# Mutating a nanobody against PemK

A leucine in a surface loop of the bacterial growth inhibitor PemK sits amid framework and CDR2 side chains of the starting nanobody. The nanobody's CDR3 reaches across a neighbouring loop toward an arginine on one of the target's strands. Every structure and binding outcome here comes from computation, with no experimental measurement behind it.

Target sequence: MTVRGDLVTVSLQGDYGKPRPALIIQSNLLAELESVIVCPITSELRNALFRITIEPDLSNGLQALSQVMADKIATIPRAKIGKTFGRIDDERMRAVERALVLVTGIA

Starting nanobody: QVQLQESGGGLVQAGGSLRLSCAASGSVFSSWTFGWYRQAPGKQRELVAVISSGRTHYADSVKGRFTISRDNAKNTVYLQMDSLRPEDTAVYYCNAAKDYYSLDAYWGQGTQVTVSS

Predicted starting complex, target first:
């Protein structure tokens, strides 16, 4: 079961076969779908408005300073989601949401 | 595979300076992210500074006082700590993570920094 704001491991194309951390951004109202919308997470830092920096802590389970890549939205099969290892805090999630509005051109 | 050894900690008076070193052994590349974290007694480990592909990030509490740097030829990351305060007292840990994978970090054993007033 995945919940918006969860940090999960996923298998993405182009990841050299290794699971990657990702943030669940899909609405909980879409829980019936066999696909899940995510933003991947990286420890390779870049200076960009659509990169949301997350400091590692016990709640989020990250082991290094990381960034959510809001410009790399992906839809993946639910079967490619591995474990849930943490959650994003509300402040950082609001920052991700603002970045998603920007990168999708809604506002 | 990768081992990290911190050094340079010690006792220093407030206002003083220390330079911490984190020597990495094993196969380490310039694309890896290195960080300094600290843990004071009774508190959670907190971020201090990170260096990734030449980019740096600092916790607000240390900006302007601490500088992280890396010498790729020596596989060593440094933390220059200036204008030290008693609240900087902690065990300082170095950590290293591969460029893409925030879940596979290596940690050092830590070095004690004590700042007396």
């Amino acid at each position: 079961m995945t919940v918006r704001g969860d940090l999960v491991t996923v298998s993405l194309q182009g990841d050299y076969g290794k699971p990657r951390p990702a943030l669940i951004i899909q609405s909980n109202l879409l829980a019936e779908l066999e696909s899940v919308i995510v933003c991947p997470i990286t420890s390779e830092l870049r200076n960009a408005l659509f990169r949301i920096t997350i400091e590692p802590d016990l709640s989020n389970g990250l082991q290094a300073l990381s960034q959510v890549m809001a410009d790399k939205i992906a839809t993946i099969p639910r079967a490619k989601i591995g474990k849930t290892f943490g959650r994003i805090d509300d402040e950082r999630m609001r920052a991700v949401e603002r970045a998603l509005v920007l990168v999708t051109g809604i506002a | 595979q990768v081992q990290l050894q911190e050094s340079g900690g010690g006792l220093v008076q407030a206002g003083g300076s220390l330079r911490l070193s984190c020597a990495a052994s094993g196969s380490v590349f310039s694309s890896w992210t290195f960080g300094w974290y600290r843990q004071a007694p009774g508190k959670q480990r907190e971020l201090v500074a990170v260096i990734s592909s030449g980019r740096t990030h600092y916790a607000d509490s240390v900006k302007g006082r601490f500088t992280i740097s890396r010498d790729n030829a020596k596989n060593t990351v440094y933390l220059q700590m200036d204008s030290l305060r008693p609240e900087d007292t902690a065990v300082y840990y170095c950590n290293a993570a591969k460029d893409y994978y925030s879940l596979d970090a290596y940690w050092g054993q830590g070095t004690q920094v004590t700042v007396s007033s």

Residues are numbered sequentially along each chain, not by an antibody scheme. Mutations always refer to the nanobody, and each variant is made from and compared with the working design, the best one up to that point.

## 1. K98D and D99S

Both CDR3 residues begin near like charges, K98 by target K18 and D99 by target E44, while their backbones hydrogen-bond to the target's T42–S43 stretch. The variant scores above the starting nanobody and becomes the working design. The backbone bonds persist, and S99 rests against E44. Relief of charge repulsion is the likely benefit, though the two mutations cannot be separated.

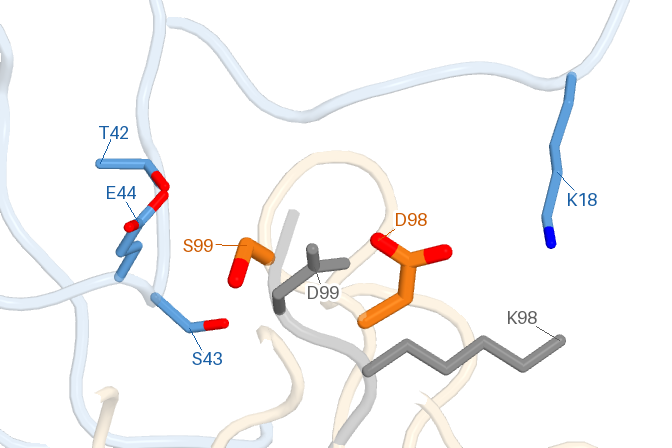
K98D and D99S near target K18, T42, S43 and E44, with old side chains gray, new ones orange and target residues blue. These views use one predicted model apiece and draw its polar contacts as dashes; some don't hold up in repeat predictions, and the text doesn't count them.

## 2. S53N and D104I

S53 in CDR2 only grazes target E44, and D104 in CDR3 has no steady partner. The variant scores level with the working design and is set aside. N53 hydrogen-bonds to E44, but I104 finds no contact and framework W107 loses its bond to target Q63, so gain and loss may cancel.

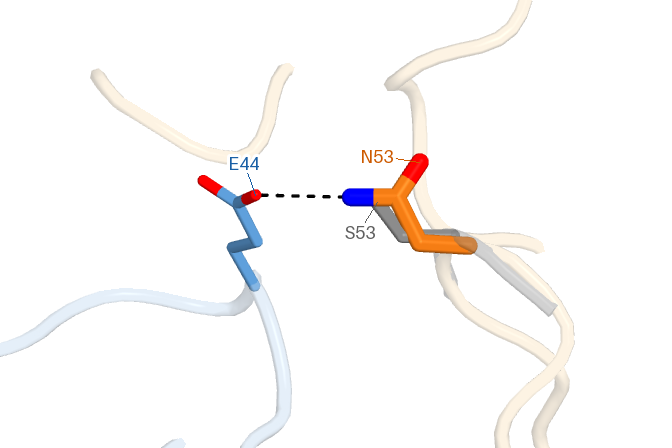
S53N beside target E44.

## 3. S52T and L103W

S52 in CDR2 hydrogen-bonds to the backbone of target S43 and L45, while L103 in CDR3 lies against target T9, P21 and F85. The pair is predicted to diminish binding sharply. No reliable complex emerges. Both replacements add bulk at close contacts, and either could cause crowding.

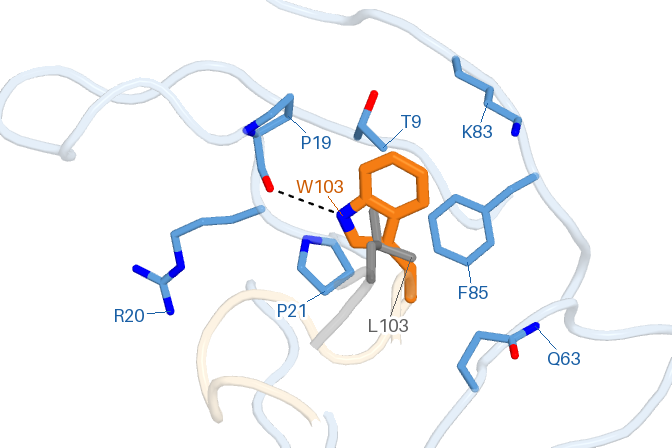
L103W among target residues including T9, P21 and F85.

## 4. N95H and L103G

N95, at the base of CDR3, hydrogen-bonds to the backbone of target Q63, and L103 covers the patch around target P21 and F85. This variant scores far below the working design, again without a dependable pose. Glycine gives up the leucine's hydrophobic surface and loosens the loop, but the bulkier H95 could also be responsible.

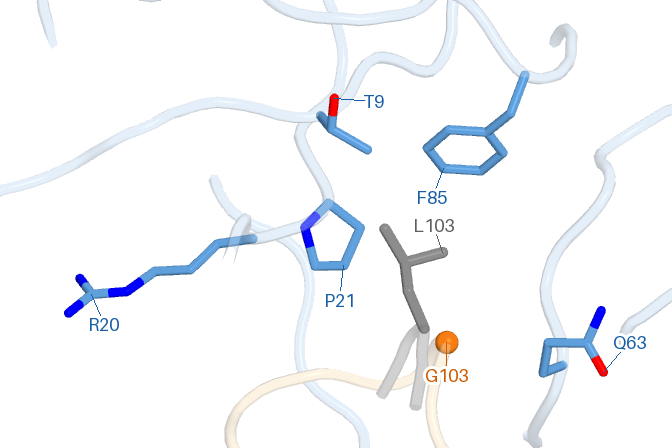
L103G with target T9, R20, P21, Q63 and F85.

## 5. R55I

R55 in CDR2 makes only glancing contact with target L45, R46 and N47. Isoleucine is predicted to boost binding and is carried forward. It settles against L45 and R46, probably offering a better nonpolar partner while removing a positive charge near the target's arginine.

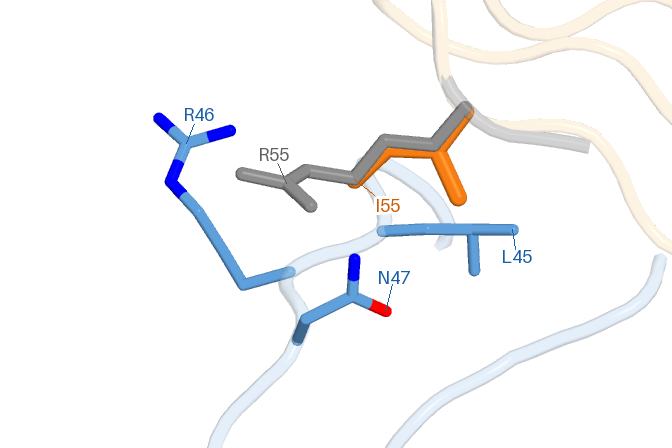
R55I beside target L45, R46 and N47.

## 6. Y100D and A105P

In CDR3, Y100 now just brushes target R20, and A105 leans on target Q63. The variant scores above the working design and replaces it. D100 lies loosely near target R20, P21 and S43, and P105 keeps the Q63 contact, while T33 loses its packing against S43 and W107 its bond to Q63. These contacts do not explain the gain; a stiffer loop or a favorable charge near R20 might.

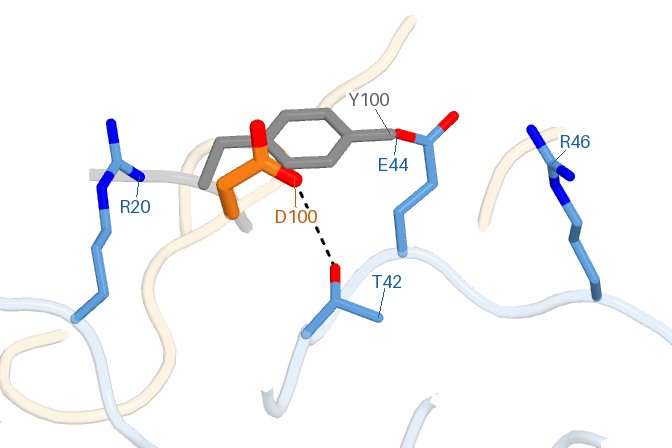
Y100D with target R20, T42, E44 and R46.

## 7. S99Y

S99 touches target E44 and bonds through its backbone to target T42. Tyrosine is predicted to boost binding and joins the working design. Its ring lies against target P21, I41, T42 and S43, and it hydrogen-bonds to target S66. The interface rearranges: S53 bonds to E44 and D104 to Q63, while D98 loses its bond to S43 and L103 leaves F85. The larger buried surface plausibly outweighs these losses.

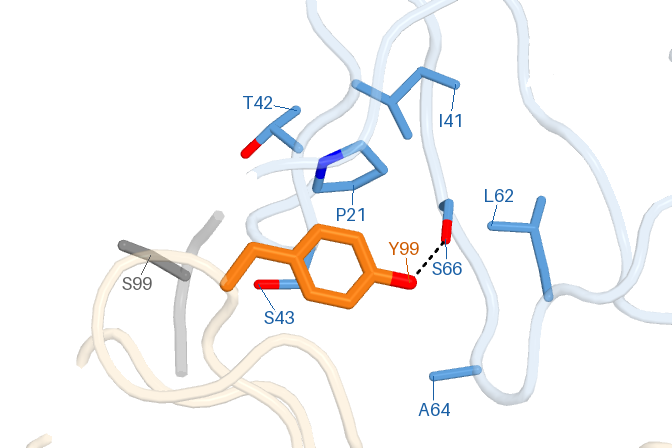
S99Y, with the old binder laid onto the new pose, among target residues including P21, I41, T42, S43 and S66.

## 8. T33L, D98Y, Y99K and D100E

T33 in CDR1 hydrogen-bonds to the backbone of target S43, which D98 skims. Y99 holds its broad contact, and D100 now forms a salt bridge with target R20. Together the mutations score below the working design. L33 trades the bond for contact with target S43, L45 and L65, Y98 has no stable partner, and E100 keeps the bridge. K99 retains only a backbone bond to S43. Losing the ring's packing may matter, but so may the polar bonds lost by S52, S53 and D104.

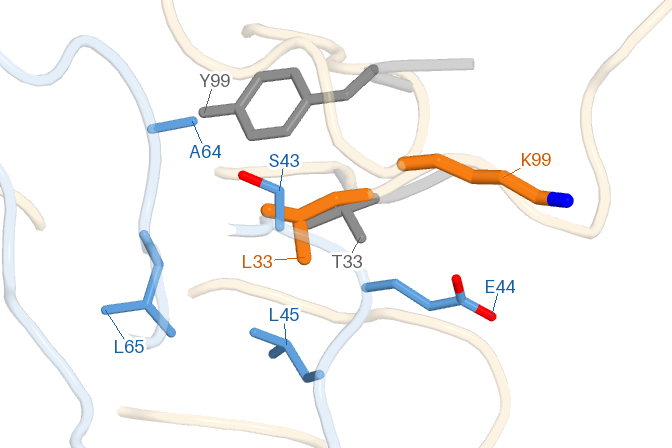
Y99K and T33L near target S43, E44, L45, A64 and L65, with the old binder laid onto the new pose.

## 9. T33D, I55Y, D100N and P105I

The original residues engage target S43 (T33), L45 through N47 (I55), R20 (D100) and Q63 (P105). Predicted binding drops steeply. The model finds no convincing arrangement, and with all three CDRs altered, the cause cannot be assigned.

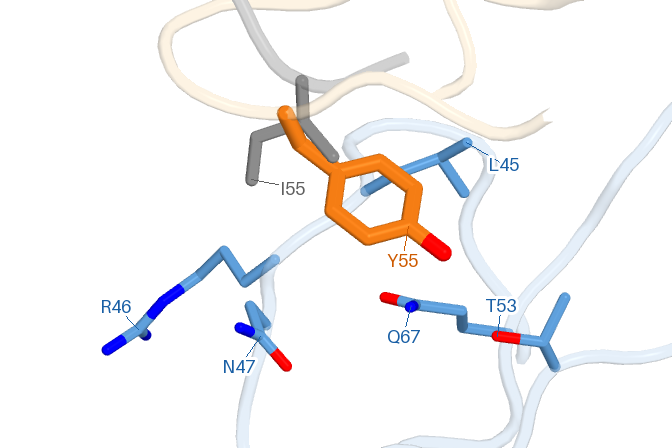
I55Y with target L45, R46, N47, T53 and Q67.

## 10. A97F

A97 in CDR3 lies at the edge of contact with target S43 and A64. Phenylalanine scores below alanine. The ring reaches both residues, but N95 loses its bond to target Q63, and framework Y37 shifts from target P56 to A64. The space appears too small to take a ring without disturbing its neighbours.

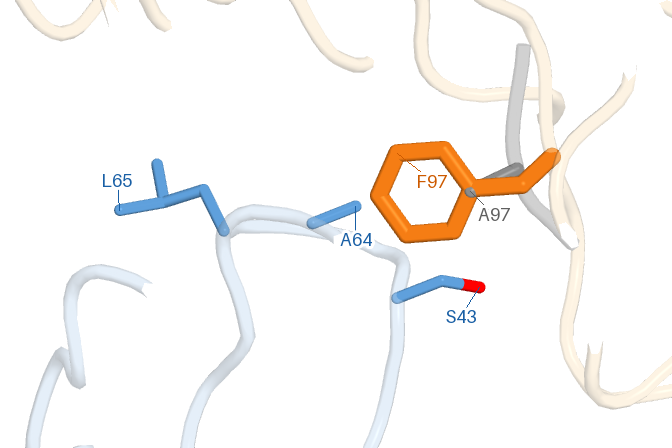
A97F beside target S43, A64 and L65.

## 11. D100E

D100 pairs with target R20. Lengthening it leaves predicted binding essentially unchanged, and aspartate stays. E100 forms the same salt bridge, suggesting that the flexible arginine accommodates either acid.

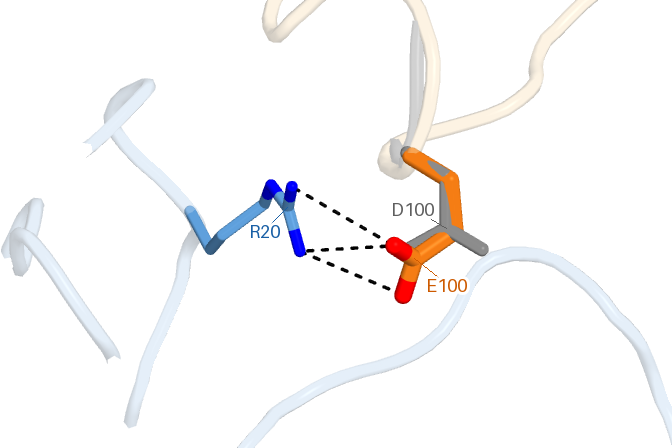
D100E beside target R20.

## 12. S52I and S53R

S52 touches target L45 and bonds to its backbone, while S53 bonds to target E44. The pair is predicted to diminish binding. I52 contacts E44 and L45, and R53 forms a salt bridge with E44. Isoleucine has no hydroxyl to bond to the backbone, a loss that the new charge pair may not repay.

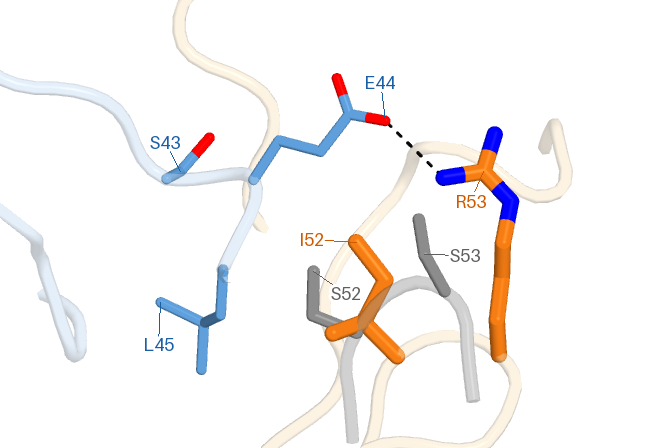
S52I and S53R near target S43, E44 and L45.

## 13. W32Y, T33S, H57Y and S102P

W32 in CDR1 and S102 in CDR3 have no lasting contacts. T33 bonds to the backbone of target S43, and H57 in CDR2 bonds to target E55 and touches target L65. The variant scores above the working design, and all four mutations are kept.

Y57 preserves the E55 bond and spreads across target T53, E55 and L65. P102 meets target P21, S33 rests on S43, and Y32 remains free. S52 and A97 gain bonds to S43, S53 switches from E44 to the L45 backbone, and Y99 leaves P21 and I41. Wider packing and added backbone bonding may both help, but no mutation is isolated.

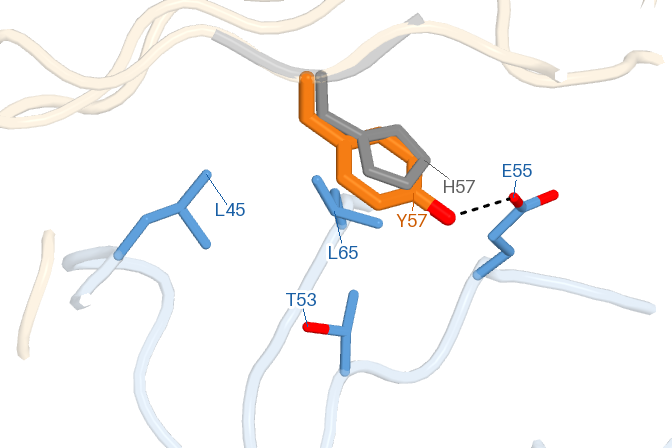
H57Y with target L45, T53, E55 and L65.

## 14. Y99I and P105A

Y99 now lies against target E44, with backbone bonds to target T42 and S43, and P105 touches target Q63. The variant scores far below the working design. Both replacements keep those contacts, so the size of the drop is not readily explained, although S33, S53 and I55 each lose an interaction. A β-branched residue at 99 or the loss of proline's rigidity could unsettle CDR3.

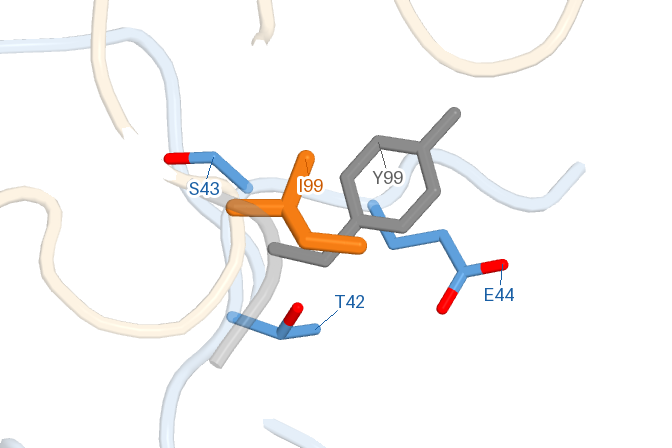
Y99I beside target T42, S43 and E44.

## 15. N95E

N95 bonds to the backbone of target Q63. Glutamate scores on a par with it and is not adopted. E95 touches target A64 instead, while Y37 loses its bond to target L65 and I55 its contact with target R46. The asparagine's bond therefore seems dispensable.

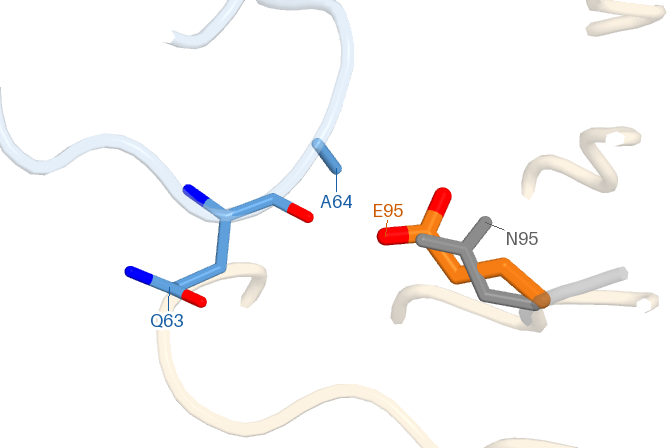
N95E near target Q63 and A64.

## 16. Y99F

Y99 sits along target T42, S43 and E44. Removing its hydroxyl makes no clear difference to predicted binding, and tyrosine is retained. F99 keeps the same contacts, with some hydrogen bonds shifting elsewhere, which suggests that the ring matters more than the hydroxyl.

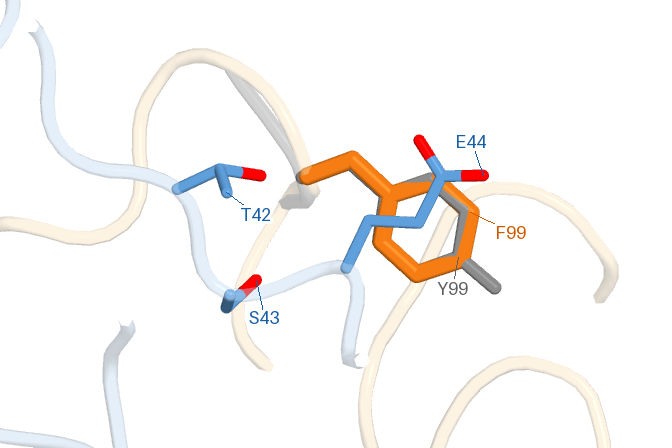
Y99F beside target T42, S43 and E44.

## 17. S52D, I55T, A97R and Y99I

S52 and I55 hold the target loop from S43 to N47, while A97 and Y99 bond through their backbones to its T42–S43 end. The combination is predicted to diminish binding greatly. R97 reaches target S43, A64 and L65, but D52 keeps only its bond to L45, T55 touches only L45, and I99 loses its backbone bonds. A weaker hold on the loop is the likely cost, with no single mutation clearly at fault.

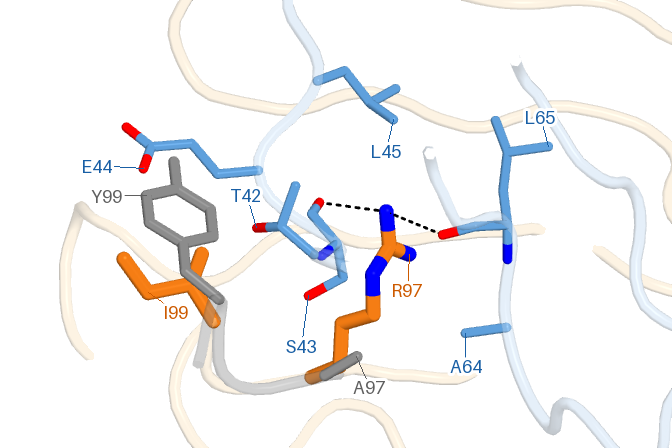
A97R and Y99I with target T42, S43, E44, L45, A64 and L65.

## 18. I55W and Y99T

I55 spans target L45, R46 and N47, and Y99 lies against target E44. The variant falls far below the working design in score. W55 loses R46, and although T99 keeps its backbone bonds, S53, A97 and D100 each lose a hydrogen bond. Tryptophan may be too bulky, or threonine a poor substitute for the ring.

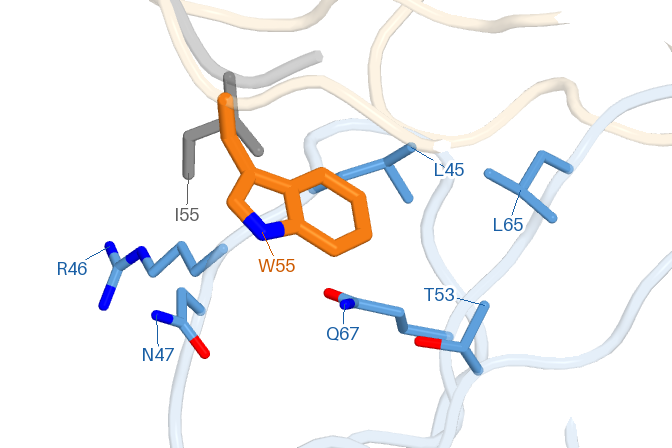
I55W among target residues including L45, R46 and N47.

## 19. D100S

D100 engages target R20 through a salt bridge, packing and a backbone bond. Serine scores about the same, and the working design stands. S100 hardly reaches R20, implying that the charge pair contributes little net benefit here.

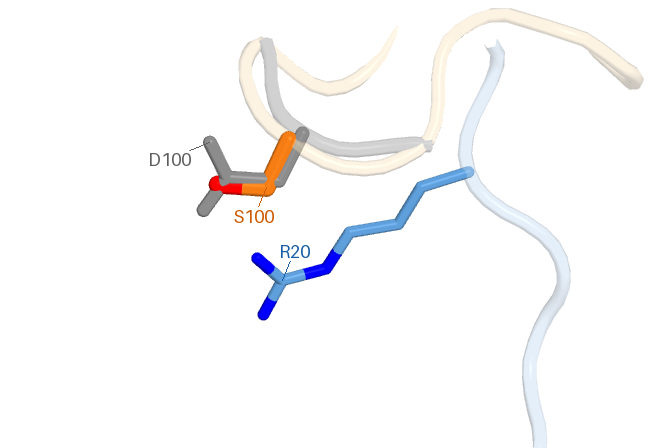
D100S beside target R20.

## The final design

Variant 13 is the best overall and scores far above the starting nanobody, with a confidently predicted interface. It carries W32Y, T33S, R55I, H57Y, K98D, D99Y, Y100D, S102P and A105P.

Final nanobody: QVQLQESGGGLVQAGGSLRLSCAASGSVFSSYSFGWYRQAPGKQRELVAVISSGITYYADSVKGRFTISRDNAKNTVYLQMDSLRPEDTAVYYCNAADYDYPLDPYWGQGTQVTVSS

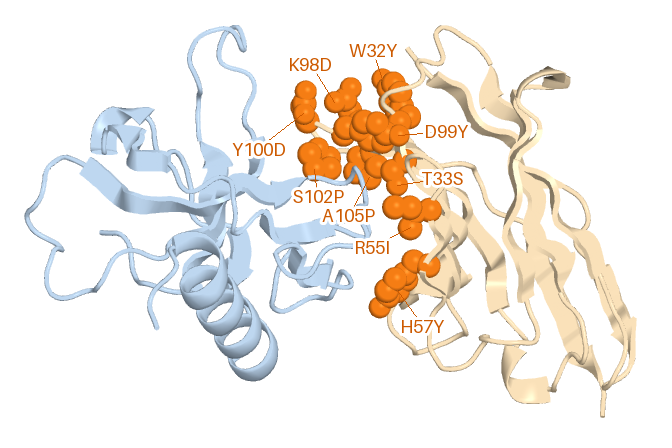
The final complex, with the target pale blue, the nanobody pale orange and side chains that differ from the start as orange spheres.

## What the predictions favor

The modelled interface centers on the target's T42–N47 loop, held largely through backbone hydrogen bonds. Along it, the predictions favor a compact hydrophobic side chain at nanobody position 55, an aromatic ring at 99 and a small residue at 97. Serine at 52 also appears preferred, though it is only ever changed alongside other residues.

On one flank, nanobody Y37, L47, V50 and Y57 surround target L65. On the other, P102 and L103 cover target P21, with L103 extending to F85, and P105 meets target Q63. The support for Y57, L103 and both prolines comes only from combined mutations. Positions 95 and 100 are more tolerant, and the salt bridge to target R20 appears optional.

The predictions argue against like charges near target K18 and E44, and against a bulky ring at nanobody position 97. More tentatively, they disfavor large aromatics at 55, β-branched residues at 99, and tryptophan or glycine at 103.